User: A tyrosine on one of the target's strands lies against both CDR1 and CDR2 of this nanobody. What surrounds it? The target is a LytTR family DNA-binding domain-containing protein from Leuconostoc lactis.

Target: MTLPSSHQREIVDVNDMIYIASNVMASHRATIYCEQRQIDLRATMKTLADLSDKLIQIHAAYVINRDKICYLDWHNHTVILDTCVALPYSKRHFKQLQTLLKSSIDKM

Starting nanobody: DVQLVESGGGLVQPGGSLRLSCAASESGNGFSVMAWYRQGPGEQRELVAVIRVQVPPQYADSVKGRFTISRDNAKNMVYLLMSNLRPEDTAVYYCNRLEDGPWGQGTQVTVSS

Predicted starting complex, target first:
Amino acid sequence: MTLPSSHQREIVDVNDMIYIASNVMASHRATIYCEQRQIDLRATMKTLADLSDKLIQIHAAYVINRDKICYLDWHNHTVILDTCVALPYSKRHFKQLQTLLKSSIDKM
Amino acid sequence: DVQLVESGGGLVQPGGSLRLSCAASESGNGFSVMAWYRQGPGEQRELVAVIRVQVPPQYADSVKGRFTISRDNAKNMVYLLMSNLRPEDTAVYYCNRLEDGPWGQGTQVTVSS
């Protein structure tokens, strides 16, 4: 998919996306963290989550690729990604995440 | 549930230094993000510093060059080193994970002659 960036359009495969973080010091700025690069752009977390059903907002400041989830650490209210990055999730998103992982476990 | 406890505040003279601490009640995974906020008398709470994975820490313009946020993942601690303190830094300081979680009681910093 093609994303606008600070300087030019970027072509990004959603499968390469790991997570997206908002810039909390700059409104409507975000960074997409991919397997081998990062992309800075002007966007909201909601707009970015809507680009693909693989992208799930877990916190006001974070969107993740659902295919990169390793497990939930519900004691620390964090999502652990396959890269070992730990990101906070909000209570608002906890039920959705719990259901998602329970469904994946059931298919195994 | 995760609880965050702030400590290290106190009374200090202008130009002095303090180190604030933020402790998590549960551990097992390092925190990917932590932030310090402050609320001065009659003011709204403001974001002061943020530490995140994969990027350098960020600071509000009012504290750049004087405050340093850091973490010790082994101890599940986040710190705010405040140097060259000014009277306008007087506030209650809070830590939080950039989220809609509950606020702690904070730690009072008072900069006065």

Reply: That is target Tyr62, contacted by binder Val33 and Arg52, numbering each chain sequentially. Binder Leu47, Val50 and Leu98 gather around target Val24, while binder Gln54 reaches target Tyr19. All structures and outcomes here are computed, so experiments might show something different.

User: Would passing over E26D/S27V/S32T/V55I mean missing a better binder?

Reply: No, predicted binding declines sharply. Binder Ser32 originally hydrogen-bonds to the backbone of target Ala86, while the other three residues only graze the target. The variant has no reliable pose, so no single substitution can be blamed. The starting design remains the incumbent, the best so far, on which the next step builds.

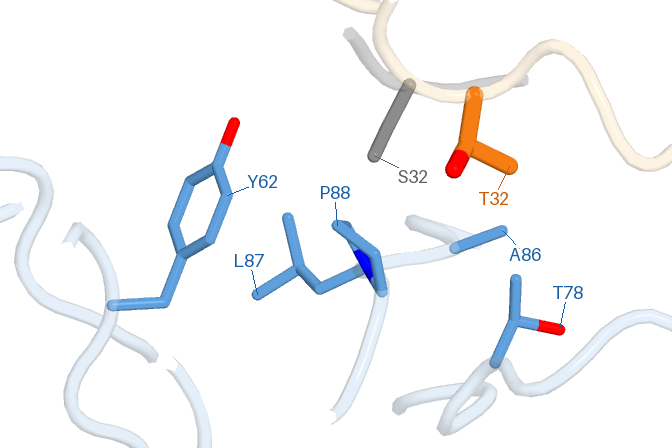
S32T is shown near target Tyr62, Ala86 and Pro88, with the old side chain gray, the new one orange and target residues blue. Throughout, dashed lines are the polar contacts of just the one model drawn; the description keeps to bonds found in a majority of the models.

User: How does R52M fare against the incumbent?

Reply: It fares better in the prediction and is carried forward. Binder Met52 keeps arginine's contact with target Tyr62 but loses its hydrogen bond to the target's Ser22 backbone. A flexible, uncharged chain may suit that ring better. The pose also shifts: the binder gains packing against target His59, Pro88 and Met25, while binder Ser32 releases target Ala86 and binder Val2 leaves target Asn76.

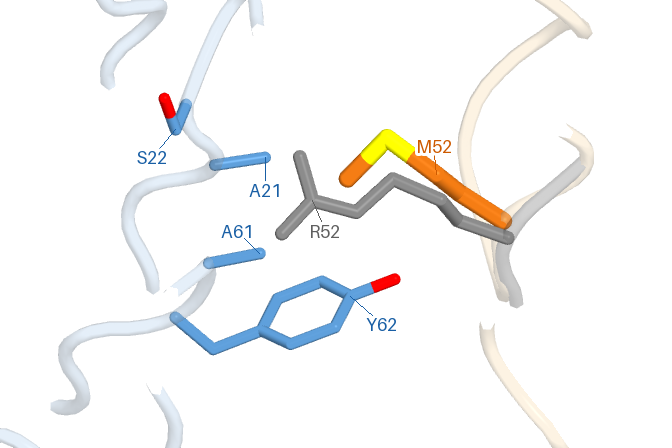
R52M is shown near target Ser22 and Tyr62, with the old binder laid onto the new pose.

User: Does V33I/M52I make the binder less effective?

Reply: Yes, it is predicted to be far less effective. Binder Val33 and Met52 both rest against target Tyr62, with Val33 also meeting target His59. The variant cannot be placed with confidence. Extra bulk at 33 or branching near the backbone at 52 could disturb that fit.

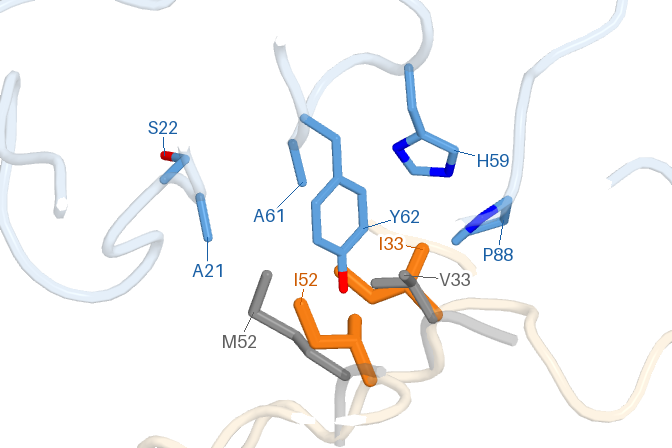
V33I/M52I is shown near target His59 and Tyr62, with the variant laid onto the earlier pose.

User: What's Q54L/V55A likely to do to binding?

Reply: It is expected to enhance it, and both substitutions are kept. Binder Leu54 lies against target Tyr19, Val85 and Leu87 as glutamine does, and its backbone gains a hydrogen bond to Tyr19. Binder Ala55 largely gives up valine's contact with target Tyr33. The loop may settle more comfortably, though this step cannot apportion credit.

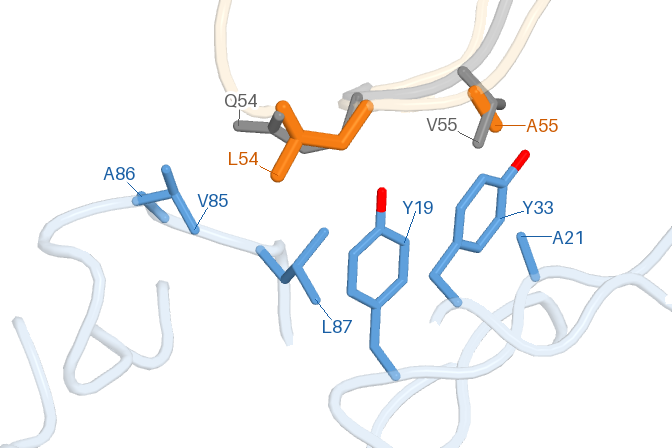
Q54L/V55A is shown with target Tyr19, Tyr33, Val85 and Leu87.

User: Does G28D/E99I leave binding intact?

Reply: No, it severely impairs modelled binding. Binder Glu99 hydrogen-bonds to target Ser90 and the Ala60 backbone, whereas isoleucine finds no lasting contact. Binder position 28 brushes target Asn76 either way, and binder Asn29 gains a hydrogen bond there. Losing glutamate's polar contacts is the likelier cause, though it isn't isolated.

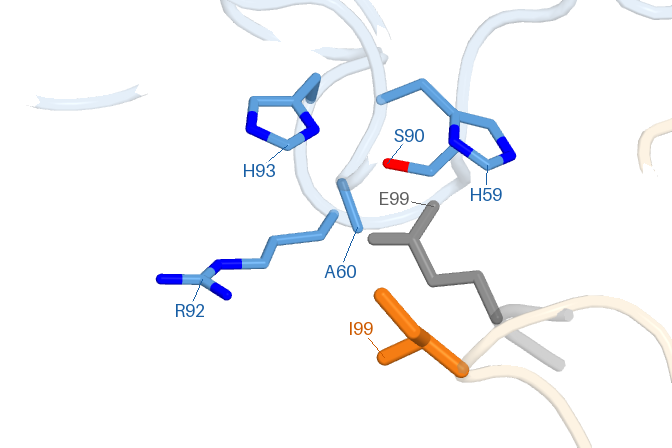
E99I is shown with target Ala60, Ser90 and Arg92.

User: Would I miss a better binder by dropping A55S/L98Y?

Reply: No, drop it; predicted binding falls steeply. Binder Ser55 gains a hydrogen bond to target Tyr33, but the neighbouring Leu54 backbone loses its bond to target Tyr19. Binder Tyr98 retains leucine's contact with target Val24 but not with His59. Either loss might contribute.

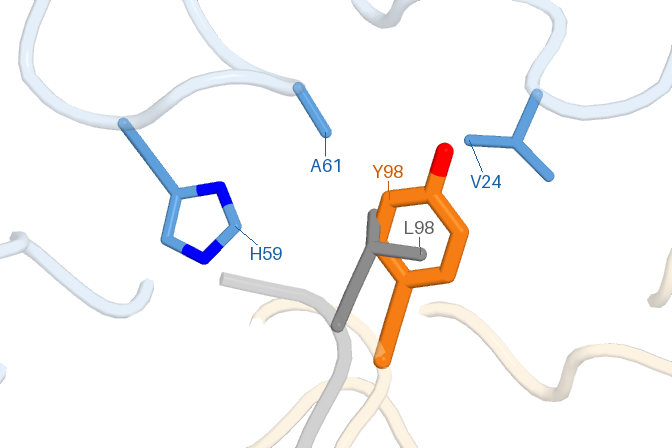
L98Y is shown with target Val24, His59 and Ala61.

User: Briefly, how does G28T compare with the incumbent?

Reply: It fares about equally in the prediction, so binder Gly28 stays. Threonine rests against target Asn76, which glycine only skims, but that extra contact appears to add little.

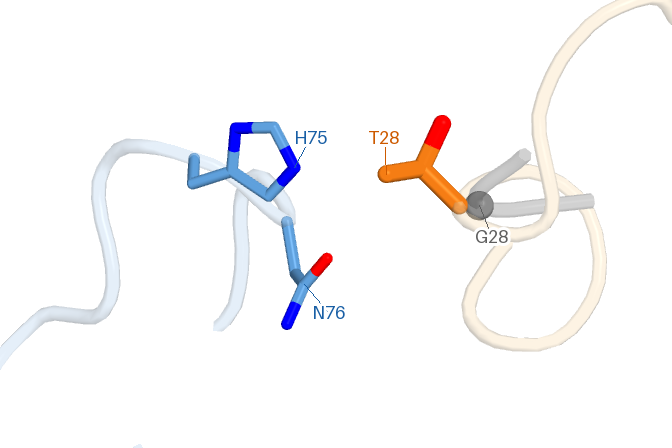
G28T is shown with target His75 and Asn76.

User: Does M52L render the binder less effective?

Reply: Yes, computed binding is weaker. Binder Met52 sits against target Tyr62, while leucine makes only glancing contact with target Ser22, Ala61 and Tyr62. Both side chains are hydrophobic, so methionine's longer, unbranched shape probably matters.

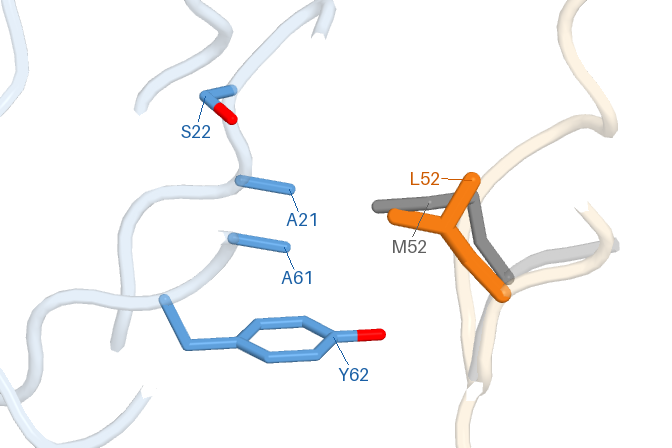
M52L is shown with target Ser22, Ala61 and Tyr62.

User: What's L54Q likely to do?

Reply: Likely nothing to predicted binding, so binder Leu54 stays. Glutamine keeps the backbone bond to target Tyr19 and the contacts with Tyr19, Val85 and Leu87, while binder Glu99 picks up target His59. Since this reversal costs little, the earlier Q54L/V55A gain probably owes more to V55A.

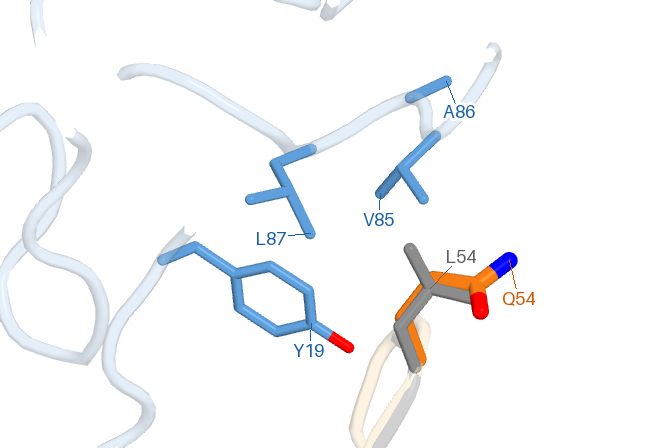
L54Q is shown with target Tyr19, Val85 and Leu87.

User: Does L54A/L98Y leave binding intact?

Reply: Yes, and it improves predicted binding, making this the incumbent. Binder Ala54 lets go of target Val85 and Leu87 but keeps its packing and backbone bond with Tyr19. Binder Tyr98 again holds target Val24 without His59. Unlike in A55S/L98Y, the Tyr19 bond survives, which may help explain the opposite outcomes.

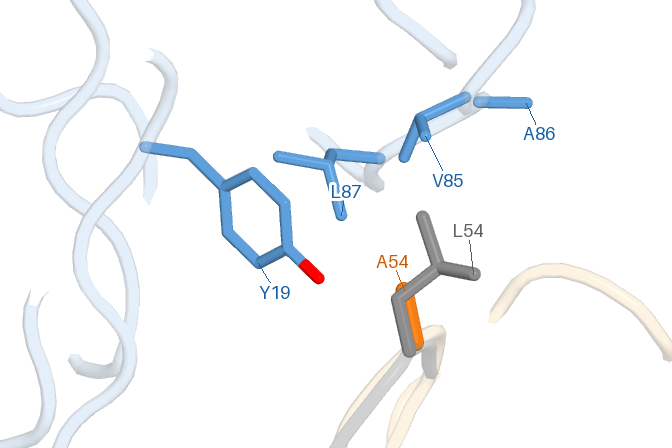
L54A is shown with target Tyr19, Val85 and Leu87.

User: Would leaving out N29I/S32D/V53I/P57S mean missing a better binder?

Reply: Yes, keep it; it is predicted to bind better, and all four substitutions carry forward. Binder Asp32 hydrogen-bonds to target His59, where serine only grazes target Pro88. Binder Ile53 preserves valine's backbone bond to target Tyr62 and contact with Pro88, and also reaches Leu87. Binder positions 29 and 57 have no stable contact before or after. A carboxylate partner for histidine and fuller hydrophobic packing are plausible causes, neither tested alone.

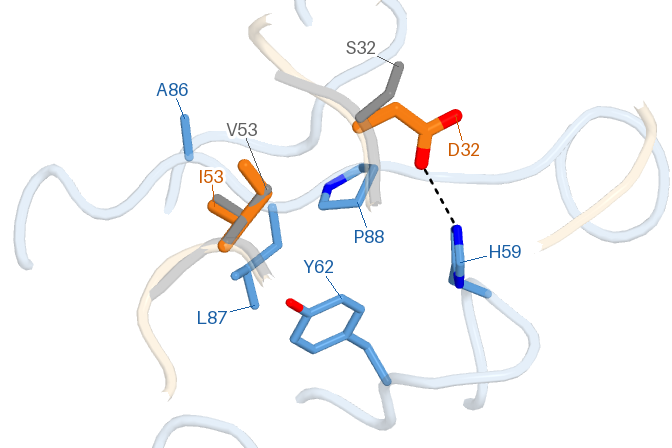
V53I and S32D are shown with target His59, Tyr62, Leu87 and Pro88.

User: How does V50T/M52T fare?

Reply: It fares far worse in the prediction. Binder Val50 and Met52 cover target Val24 and Tyr62 respectively, and with threonines no dependable pose emerges. Putting hydroxyls into these hydrophobic contacts while shortening residue 52 probably undermines them.

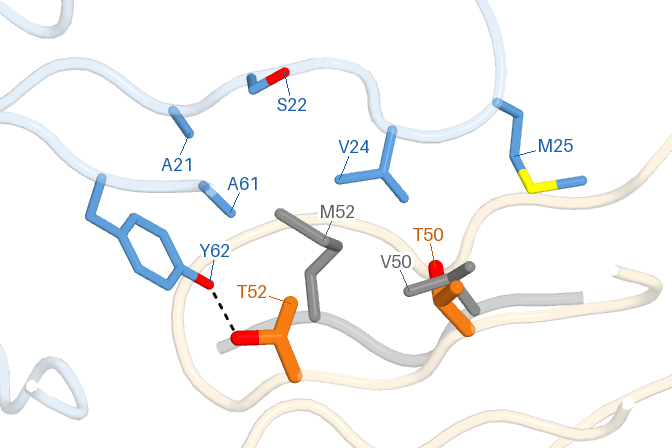
V50T/M52T is shown with target Val24, Met25 and Tyr62.

User: Does I53V/A55V/Y98L/E99P make the binder less effective?

Reply: Yes, much less, by prediction. Binder Glu99 now hydrogen-bonds to target His59 and the Ala60 backbone and forms a salt bridge with Arg92; proline merely rests against Ala60. Binder Val53 loses target Leu87 and Pro88, and binder Leu98 scarcely reaches target Val24. Binder Asp32 also loses its bond to target His59, and binder Val33 its contact with target Tyr62. New packing, including binder Val55 on target Tyr33, apparently cannot compensate.

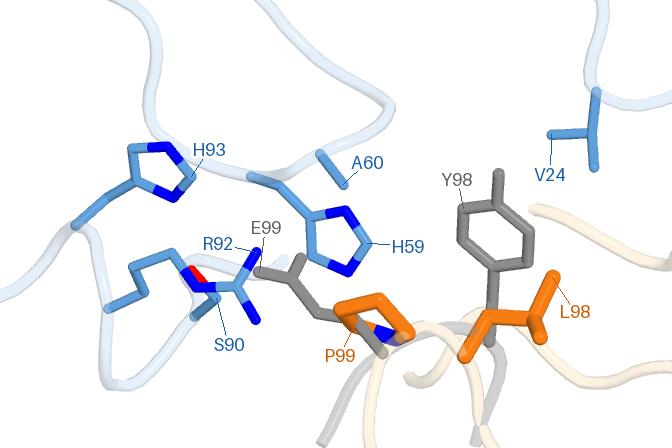
E99P and Y98L are shown with target Val24, His59, Ala60 and Arg92.

User: What's A55S/Y98F likely to do to binding?

Reply: Little change is expected, and the incumbent stays. Binder Ser55 gains packing and a hydrogen bond with target Tyr33, while binder Phe98 keeps target Val24 but loses Ala60. Hydrogen bonds from binder Gln58 to target Met25 and binder Glu99 to target His59 disappear. Gains and losses may cancel, and serine at 55 is evidently not always costly.

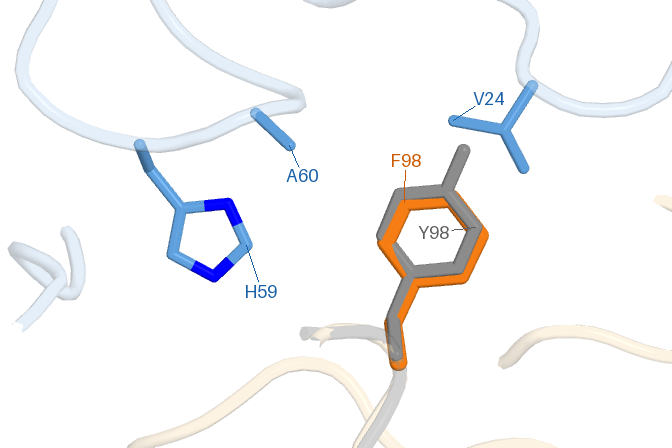
Y98F is shown with target Val24, His59 and Ala60.

User: Does A54V leave binding intact?

Reply: No, it impairs predicted binding. Binder Val54 keeps alanine's contacts with target Tyr19 and adds Val85, but binder Glu99 loses its bond to target His59. That bond also vanishes in the previous step without a net penalty, so the contacts don't fully explain this.

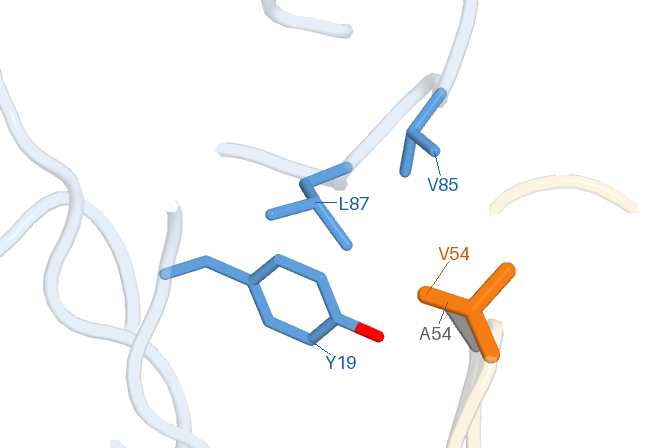
A54V is shown with target Tyr19, Val85 and Leu87.

User: Would dropping G28N cost me a better binder?

Reply: No, it is predicted to bind about the same, so glycine stays. Binder Asn28 brushes target Asn76 where glycine has no lasting contact, and binder Tyr98 slips off target Ala60. As with threonine, the position seems tolerant.

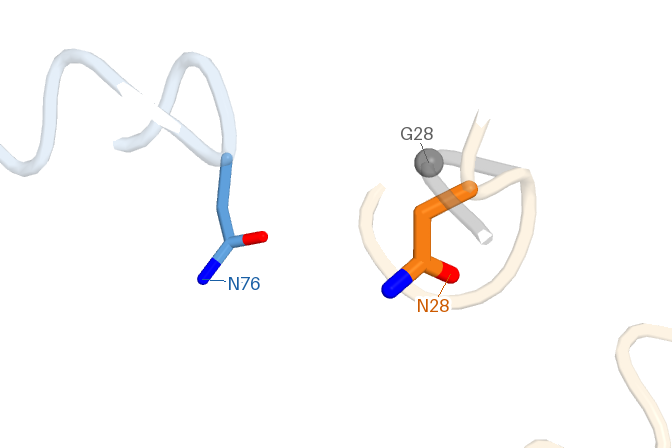
G28N is shown with target Asn76.

User: Which design comes out best overall?

Reply: The one carrying N29I/S32D/R52M/V53I/Q54A/V55A/P57S/L98Y. It is predicted to bind far better than the start, with a confidently modelled interface.

Its sequence: DVQLVESGGGLVQPGGSLRLSCAASESGIGFDVMAWYRQGPGEQRELVAVIMIAAPSQYADSVKGRFTISRDNAKNMVYLLMSNLRPEDTAVYYCNRYEDGPWGQGTQVTVSS

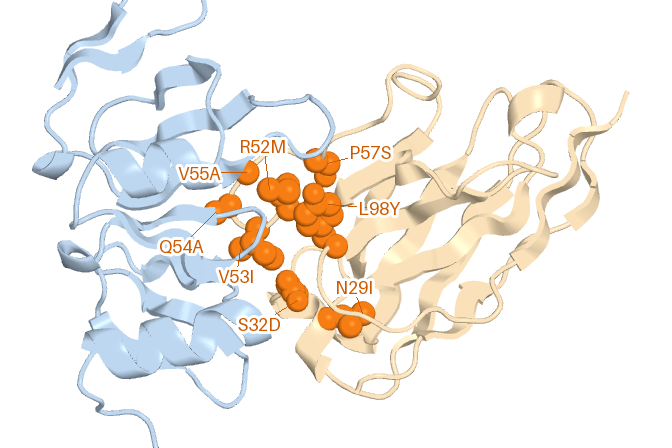
The whole final complex is shown with the target pale blue, the binder pale orange and side chains that differ from the start as orange spheres.

User: What does this target want from a binder?

Reply: The predictions favor closely fitted hydrophobic side chains around target Tyr62: binder Val33, a flexible Met52, and Ile53, which bonds to that tyrosine through its backbone and covers target Leu87 and Pro88. Target Val24 takes binder Val50 and an aromatic residue at 98.

On the polar side, they favor binder Asp32 and Glu99 beside target His59, with the glutamate also reaching target Ala60 and Arg92. Binder Gln58, never varied, hydrogen-bonds to the target backbone at Ser22, Val24 and Met25. Small residues suit binder positions 54 and 55, with the backbone of 54 bonded to target Tyr19, while extra contact at binder position 28 brings little.

The predictions argue against arginine or leucine at binder position 52 and valine at 54. Less certainly, because those substitutions come in groups, they also discourage replacing Glu99, putting isoleucines at 33 and 52, or putting threonines at 50 and 52.